Client: The target is the bacterial septation protein SpoVG: MQITEVKVLPVNGDERLKAFVSIKLDACFVVRDMKIIQGNNGLFVAMPAKKMKDGTYRDLIHPLDQQTREMVEGLVLDEYKKVTSENVKKFSVVEGTQSKHVATV
The starting nanobody, numbered sequentially, is: QVQLVESGGGLVQAGGSLRLSCAASGFNISGQSMYWYRQAPGKEREWVAAILTTGGSIEYADSVKGRFTISRDNAKNTVYLQMNSLKPEDTAVYYCYVHGDDDYWGQGTQVTVSA

Predicted complex (target, then binder):
């Protein structure tokens, strides 16, 4: 099983909910409505879940082993860092060292 | 061709109510999670509410919980945001958004809440 795409939609201005996430598996299956949550010990990835009548949450889609969970979480959190820390989209064609194709000017 | 068109914005006094609509075309909203964002002048765009496909979940930003209600009408392919007990700090352009295969934003609708 390969994660072939990670999409992160950041949530600004909330202390707990940091992003909504979707992933594609083997380019043919999508998992929607994952979340990045600020926990007490750092960020974690919450799986798509249903709130039950008793107030508890039941995951609808989740990894079956720890290795898979860590791989998914790692890829998602890495994409979150990229999206939130690389907000500067403007390229300077003069100052680029590796962006010569972008510097077609 | 995907398009999102917001409507229902306007000027309202504090404590008042407005209902925003987001009409979608080029895709079926019943299969998609739909979002409201807003942007006040000089501030970053911030998330307001979401209506998710998985488990039928509805989520709100803390600043609007208990005052705003997101809903959808799949037959009309439209998402709504009912805004009650409006405050001056709710003044912003409100955007509808779909996050899926491609990212699509509406053009926005202005909401102005006077004291």
């Amino acid at each position: 099983m390969q994660i072939t795409e990670v999409k992160v939609l950041p949530v600004n201005g909330d202390e707990r909910l940091k992003a909504f996430v979707s992933i594609k598996l083997d380019a043919c299956f999508v998992v929607r409505d994952m979340k990045i949550i600020q926990g007490n010990n750092g960020l974690f990835v919450a799986m798509p879940a249903k709130k039950m009548k008793d107030g508890t949450y039941r995951d609808l889609i989740h990894p079956l082993d720890q290795q898979t969970r860590e791989m998914v979480e790692g890829l998602v959190l890495d994409e979150y860092k990229k999206v939130t820390s690389e907000n500067v989209k403007k390229f300077s064609v003069v100052e680029g060292t590796q962006s010569k194709h972008v510097a077609t000017v | 061709q995907v398009q999102l068109v917001e409507s229902g914005g306007g000027l309202v006094q504090a404590g008042g109510s407005l209902r925003l609509s987001c009409a979608a075309s080029g895709f079926n909203i019943s299969g998609q999670s739909m979002y409201w964002y807003r942007q006040a002048p000089g501030k970053e765009r911030e998330w307001v509410a979401a209506i998710l496909t998985t488990g039928g979940s509805i989520e709100y930003a803390d600043s609007v919980k208990g005052r705003f209600t997101i809903s959808r009408d799949n037959a009309k392919n439209t998402v709504y945001l009912q805004m009650n007990s409006l405050k001056p700090e709710d003044t912003a352009v409100y955007y509808c958004y779909v996050h899926g295969d491609d990212d699509y934003w509406g053009q926005g609708t202005q909401v102005t809440v006077s004291a």

Consultant: Every structure and effect here is computed, with effects drawn from comparing predicted interfaces, and nothing is measured.

Client: What does T53V+T54I+H99Y+G100L do?

Consultant: It is expected to enhance affinity, and becomes the parent sequence. In CDR2, both threonines give up side-chain hydrogen bonds to target Asp33, but the backbone bonds remain, and Ile54 extends the packing to target Arg32 and Leu60. In CDR3, Tyr99 still rests on target Lys7 and adds packing on Ser22 and hydrogen bonds with Glu5 and Arg32. Leu100 only grazes the target. The added packing and bonds plausibly outweigh lost framework contacts, though no single change can take the credit.

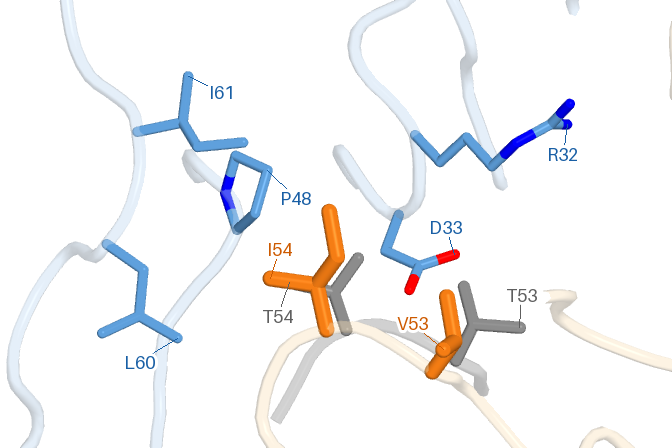
T54I and T53V near target Arg32, Asp33, Pro48 and Leu60, with old side chains gray, new ones orange and target residues blue. These views use one predicted model apiece and draw its polar contacts as dashes; the discussion ignores those that don't recur across predictions.

Client: And L52F+V53L+I54M?

Consultant: By the model, this mutant is much less likely to bind, and it has no reliable pose. All three CDR2 residues stay hydrophobic but grow or change shape. Their predecessors sit against target Asp33, so crowding there is a possibility.

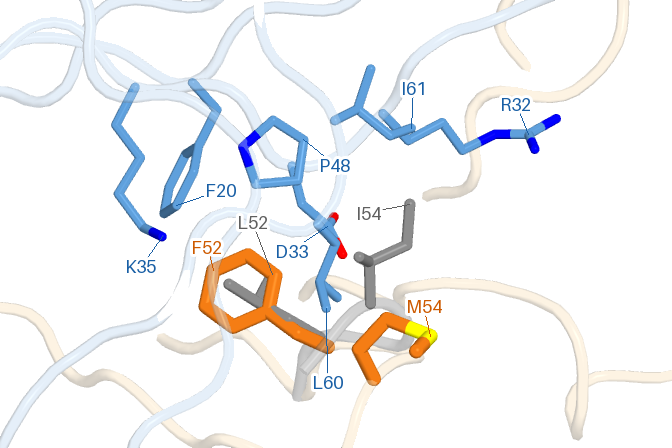
I54M and L52F beside target Phe20, Asp33, Pro48 and Leu60.

Client: How does I54L+E59L+Y97D fare?

Consultant: It is expected to reduce affinity sharply, with no convincing placement on the target. Leu59 cannot make the glutamate's salt bridge to target Lys35, and Asp97 puts a charge where a ring lay on target Leu9. Either could hurt, as could reshaping Ile54.

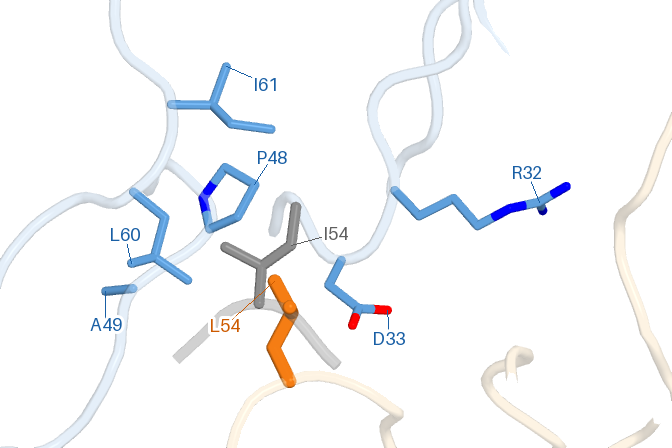
I54L with target Arg32, Asp33, Pro48 and Leu60.

Client: What about L52M+Y99R+L100I?

Consultant: Binding becomes far less likely in the model, which cannot settle on a pose. The swaps at 52 and 100 are mild, but Arg99 replaces a well-connected ring with a positive charge near target Lys7 and Arg32, where repulsion is plausible.

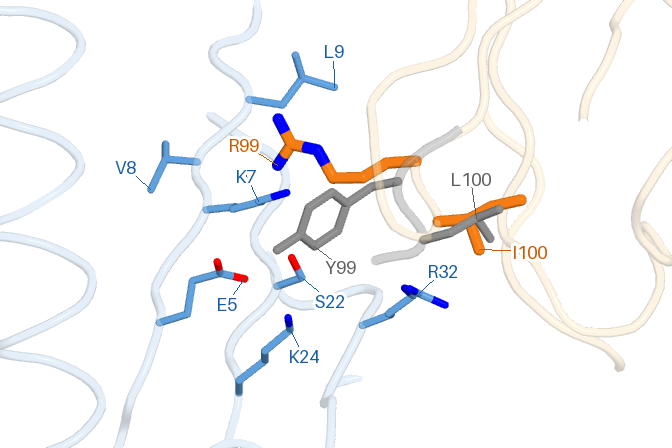
Y99R and L100I near target Glu5, Lys7, Ser22 and Arg32.

Client: What comes of S33L+S57Q+D103Q?

Consultant: A large loss of affinity is expected, and the arrangement is uncertain. The mutant removes the CDR1 serine that hydrogen-bonds to target Asp33 and the CDR3 aspartate that pairs with target Lys7. Binder Ser57 had little contact to lose.

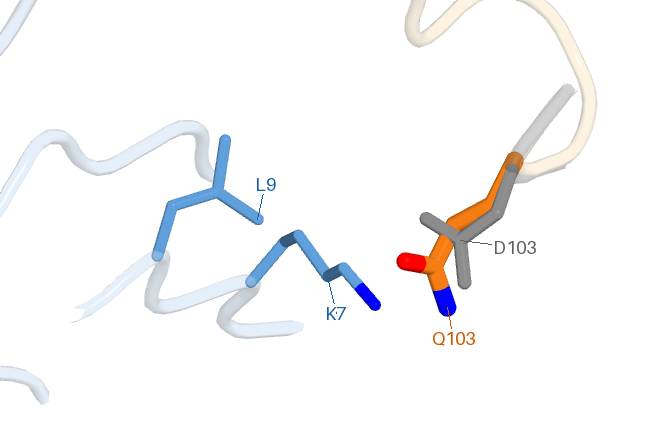
D103Q, superposed on the parent's pose, near target Lys7 and Leu9.

Client: How about I54F+E59W+L100D?

Consultant: Predicted affinity is essentially unchanged, so the parent stays. Phe54 keeps its backbone bond but packs only on target Leu60. Trp59 trades the salt bridge for broader packing on target Leu17, Phe20 and Lys35. Asp100 pairs with target Arg32, and new salt bridges form elsewhere, so gains and losses seem to cancel.

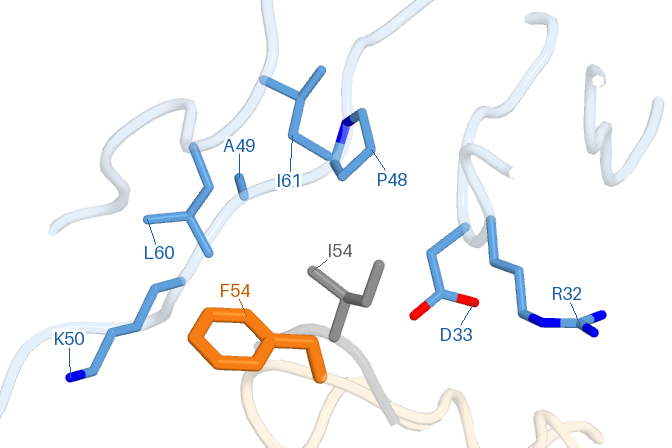
I54F amid target Arg32, Asp33, Pro48 and Leu60.

Client: What happens with S33Y+L52F+Y99Q?

Consultant: The model makes it much less likely to bind and offers no trustworthy pose. Two bulky rings replace residues touching target Asp33, which may crowd it, while Gln99 gives up the ring lying on target Lys7 and Ser22.

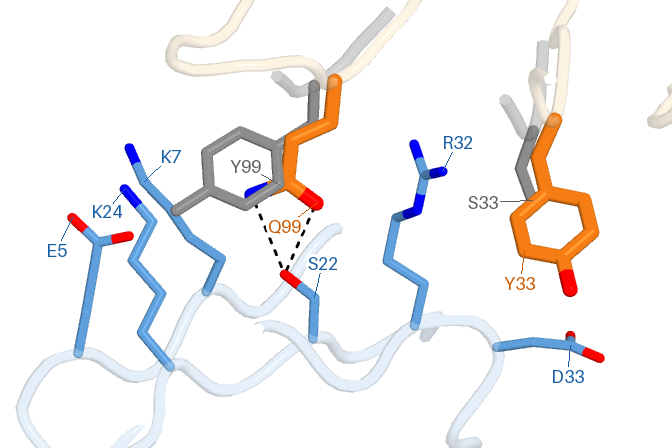
Y99Q and S33Y with target Glu5, Lys7, Arg32 and Asp33.

Client: And Y35K+E59Y+Y97S+D101S?

Consultant: Expected affinity falls steeply, and no dependable complex emerges. Binder Tyr35 covers target Leu9 and Phe20, and Tyr97 also covers Leu9. Lysine and serine are probably poor partners for that hydrophobic strand surface. The salt bridge from binder position 59 goes too.

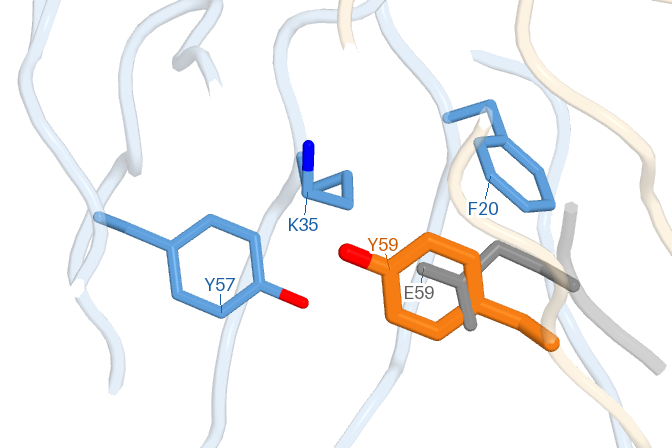
E59Y near target Phe20, Lys35 and Tyr57.

Client: What does G55E+E59Q+Y99W give?

Consultant: It is about as likely to bind as the parent, by the model, and is not kept. The pose shifts. Trp99 loses the hydrogen bond to target Glu5 but packs across Glu5, Lys7, Ser22 and Lys24, suggesting room for a larger ring. Gln59 retains only target Phe20, and Glu55 finds no stable partner.

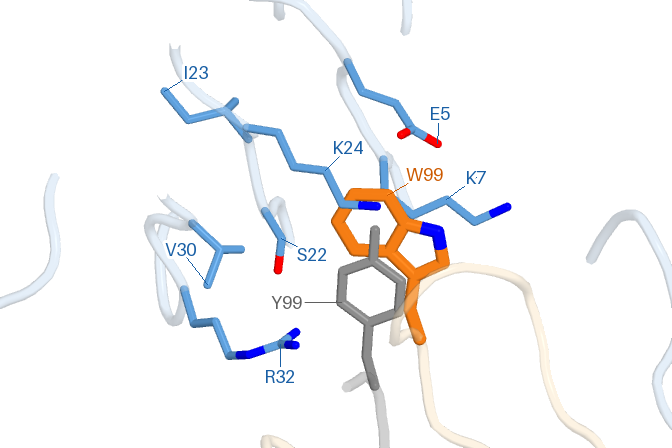
Y99W with target Glu5, Lys7, Ser22 and Lys24.

Client: What about L52E+S57I+I58L?

Consultant: These CDR2 changes are expected to enhance affinity, giving a new parent sequence. Glu52 gives up packing on target Phe20 and forms a salt bridge with target Lys35, which may offset its closeness to the like-charged Asp33. Ile57 packs against target Tyr57, a hydrophobic contact the serine lacked. Position 58 makes no lasting contact before or after.

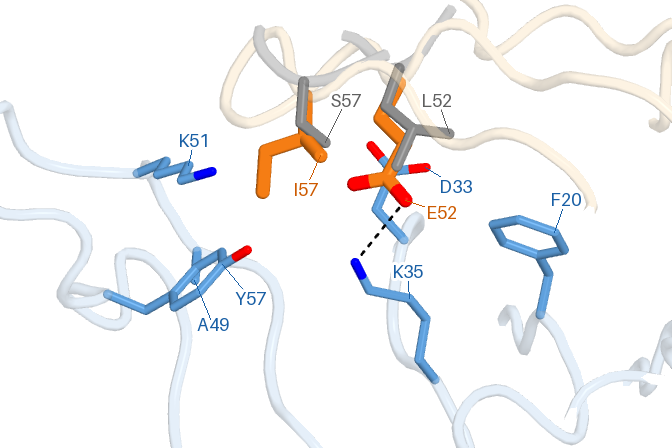
L52E and S57I near target Phe20, Asp33, Lys35 and Tyr57.

Client: How does I54R+Y99W+D103Q do?

Consultant: It is predicted to be far less likely to bind, with no credible pose. Trp99 was tolerated in another combination, so suspicion leans toward the other changes. Arg54 brings charge to the target's Pro48, Leu60 and Ile61 patch, beside Arg32, and Gln103 forfeits the salt bridge to target Lys7.

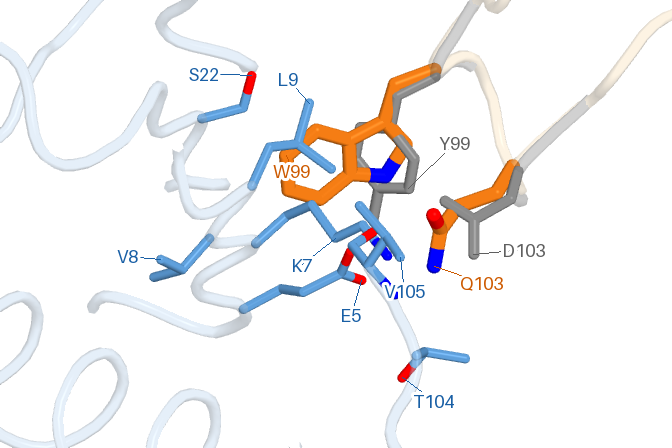
Y99W and D103Q, overlaid on the parent's pose, near target Glu5, Lys7 and Ser22.

Client: And S33R+G55E+E59Q+Y99V?

Consultant: A marked reduction in affinity is expected, and the pose is unresolved. Glu55 and Gln59 were tolerated earlier, although the parent's Glu59 now bridges both target Arg16 and Lys35. Arginine may be too long for binder position 33, and valine too short to span the tyrosine's contacts at 99.

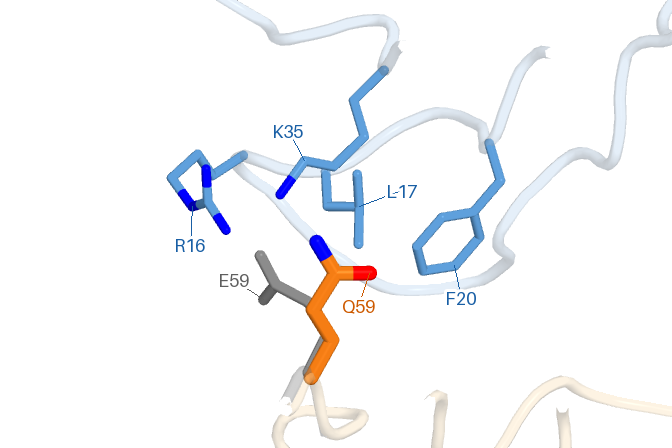
E59Q, placed on the parent's pose, with target Arg16, Phe20 and Lys35.

Client: What is the effect of I54F+Y99D+D103G?

Consultant: This mutant is expected to reduce affinity greatly, and its pose shifts. Phe54 keeps most of the isoleucine's contacts, losing target Arg32. Asp99 forms a salt bridge with target Lys7 as Gly103 drops one, but the tyrosine's packing and bond to target Glu5 disappear. Binder Tyr35 also leaves target Leu9. New charge pairs apparently do not make up for these losses.

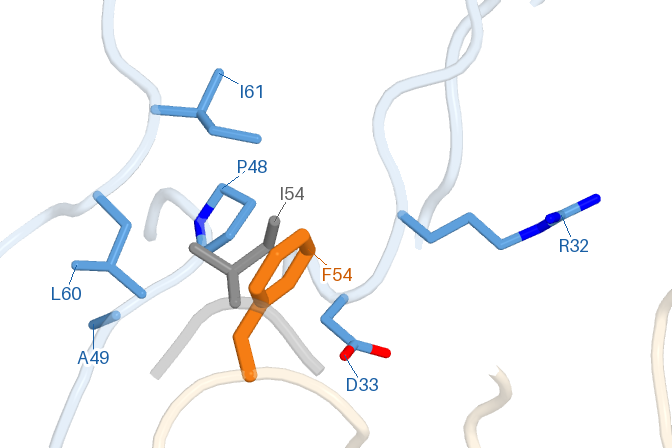
I54F beside target Asp33, Pro48, Leu60 and Ile61.

Client: How about Q32S+Y99D+D103Y?

Consultant: It is less likely to bind, by the model. Binder Ser32 loses the glutamine's hydrogen bond to target Arg32. In a shifted pose, Asp99 pairs with target Lys7 and Arg32, and Tyr103 swaps a salt bridge for packing on target Lys7, Val102 and Ala103. Again the ring at 99 is gone and binder Tyr35 leaves target Leu9, which may explain the decline.

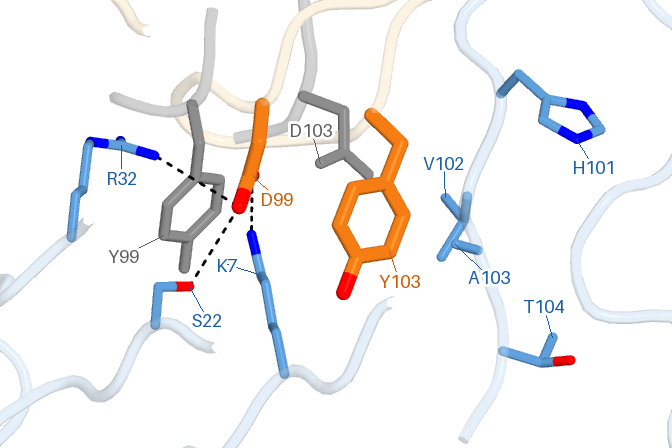
Y99D and D103Y near target Lys7, Arg32, Val102 and Ala103.

Client: What does Q32E+E59D+Y97F do?

Consultant: Affinity is expected to rise, and this becomes the parent sequence. Binder Glu32 turns a hydrogen bond with target Arg32 into a salt bridge. The shorter Asp59 keeps target Phe20 and Lys35 but lets go of Arg16, and Phe97 still packs on target Leu9. The new charge pair is a plausible cause, though it is not tested alone.

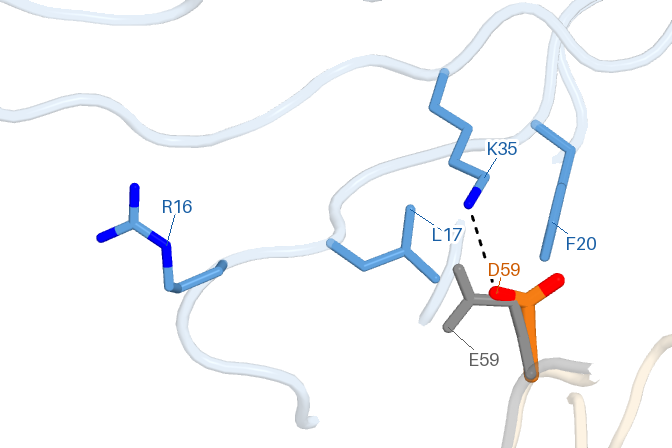
E59D with target Arg16, Phe20 and Lys35.

Client: And E32Y+G55F+L100Q?

Consultant: The model finds binding much less likely and yields no firm pose. Binder Tyr32 cannot form the salt bridge to target Arg32, and Phe55 adds bulk where glycine skirts target Ala49, Lys50 and Leu60, possibly causing a clash. Leu100 had little contact to lose.

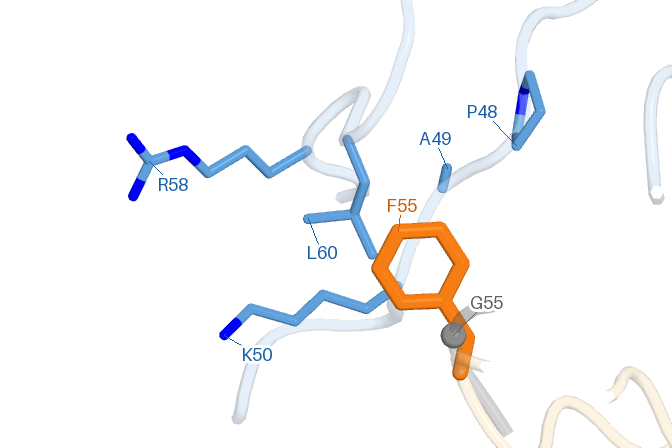
G55F, set on the parent's pose, near target Ala49, Lys50 and Leu60.

Client: Which design is best overall?

Consultant: The one combining T53V+T54I+H99Y+G100L, L52E+S57I+I58L and Q32E+E59D+Y97F. By the model, it is far more likely to bind than the start, and its interface is confidently placed. Its sequence is: QVQLVESGGGLVQAGGSLRLSCAASGFNISGESMYWYRQAPGKEREWVAAIEVIGGILDYADSVKGRFTISRDNAKNTVYLQMNSLKPEDTAVYYCFVYLDDDYWGQGTQVTVSA

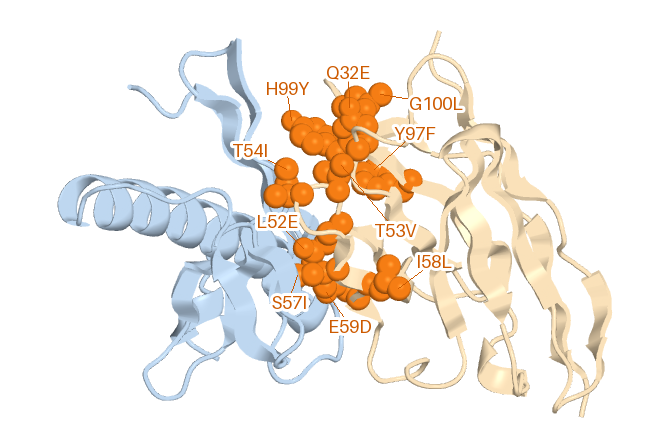
The whole final complex, with the target pale blue, the binder pale orange and side chains that differ from the start as orange spheres.

Client: What does this target want from a binder?

Consultant: The predictions favor hydrophobic packing combined with well-placed acids. Aromatic rings at binder positions 35, 47 and 97 cover the target's Leu9, Val11, Leu17 and Phe20 surface, and Tyr99 lies across target Lys7 and Ser22. The backbone at 53 and 54 bonds to target Asp33, as does the small Ser33 side chain. Isoleucine at 54 suits the target's Pro48, Leu60 and Ile61 patch, and at 57 meets target Tyr57. Acids at binder 32, at 52 and 59, and at 103 pair with target Arg32, Lys35 and Lys7 respectively, though the one at 59 can be traded away.

The predictions disfavor bulk at binder position 33, polar replacements for the rings at 35 and 97, nonaromatic residues at 99, and loss of the acid at 103. Since the changes all come in groups, these are patterns rather than isolated effects.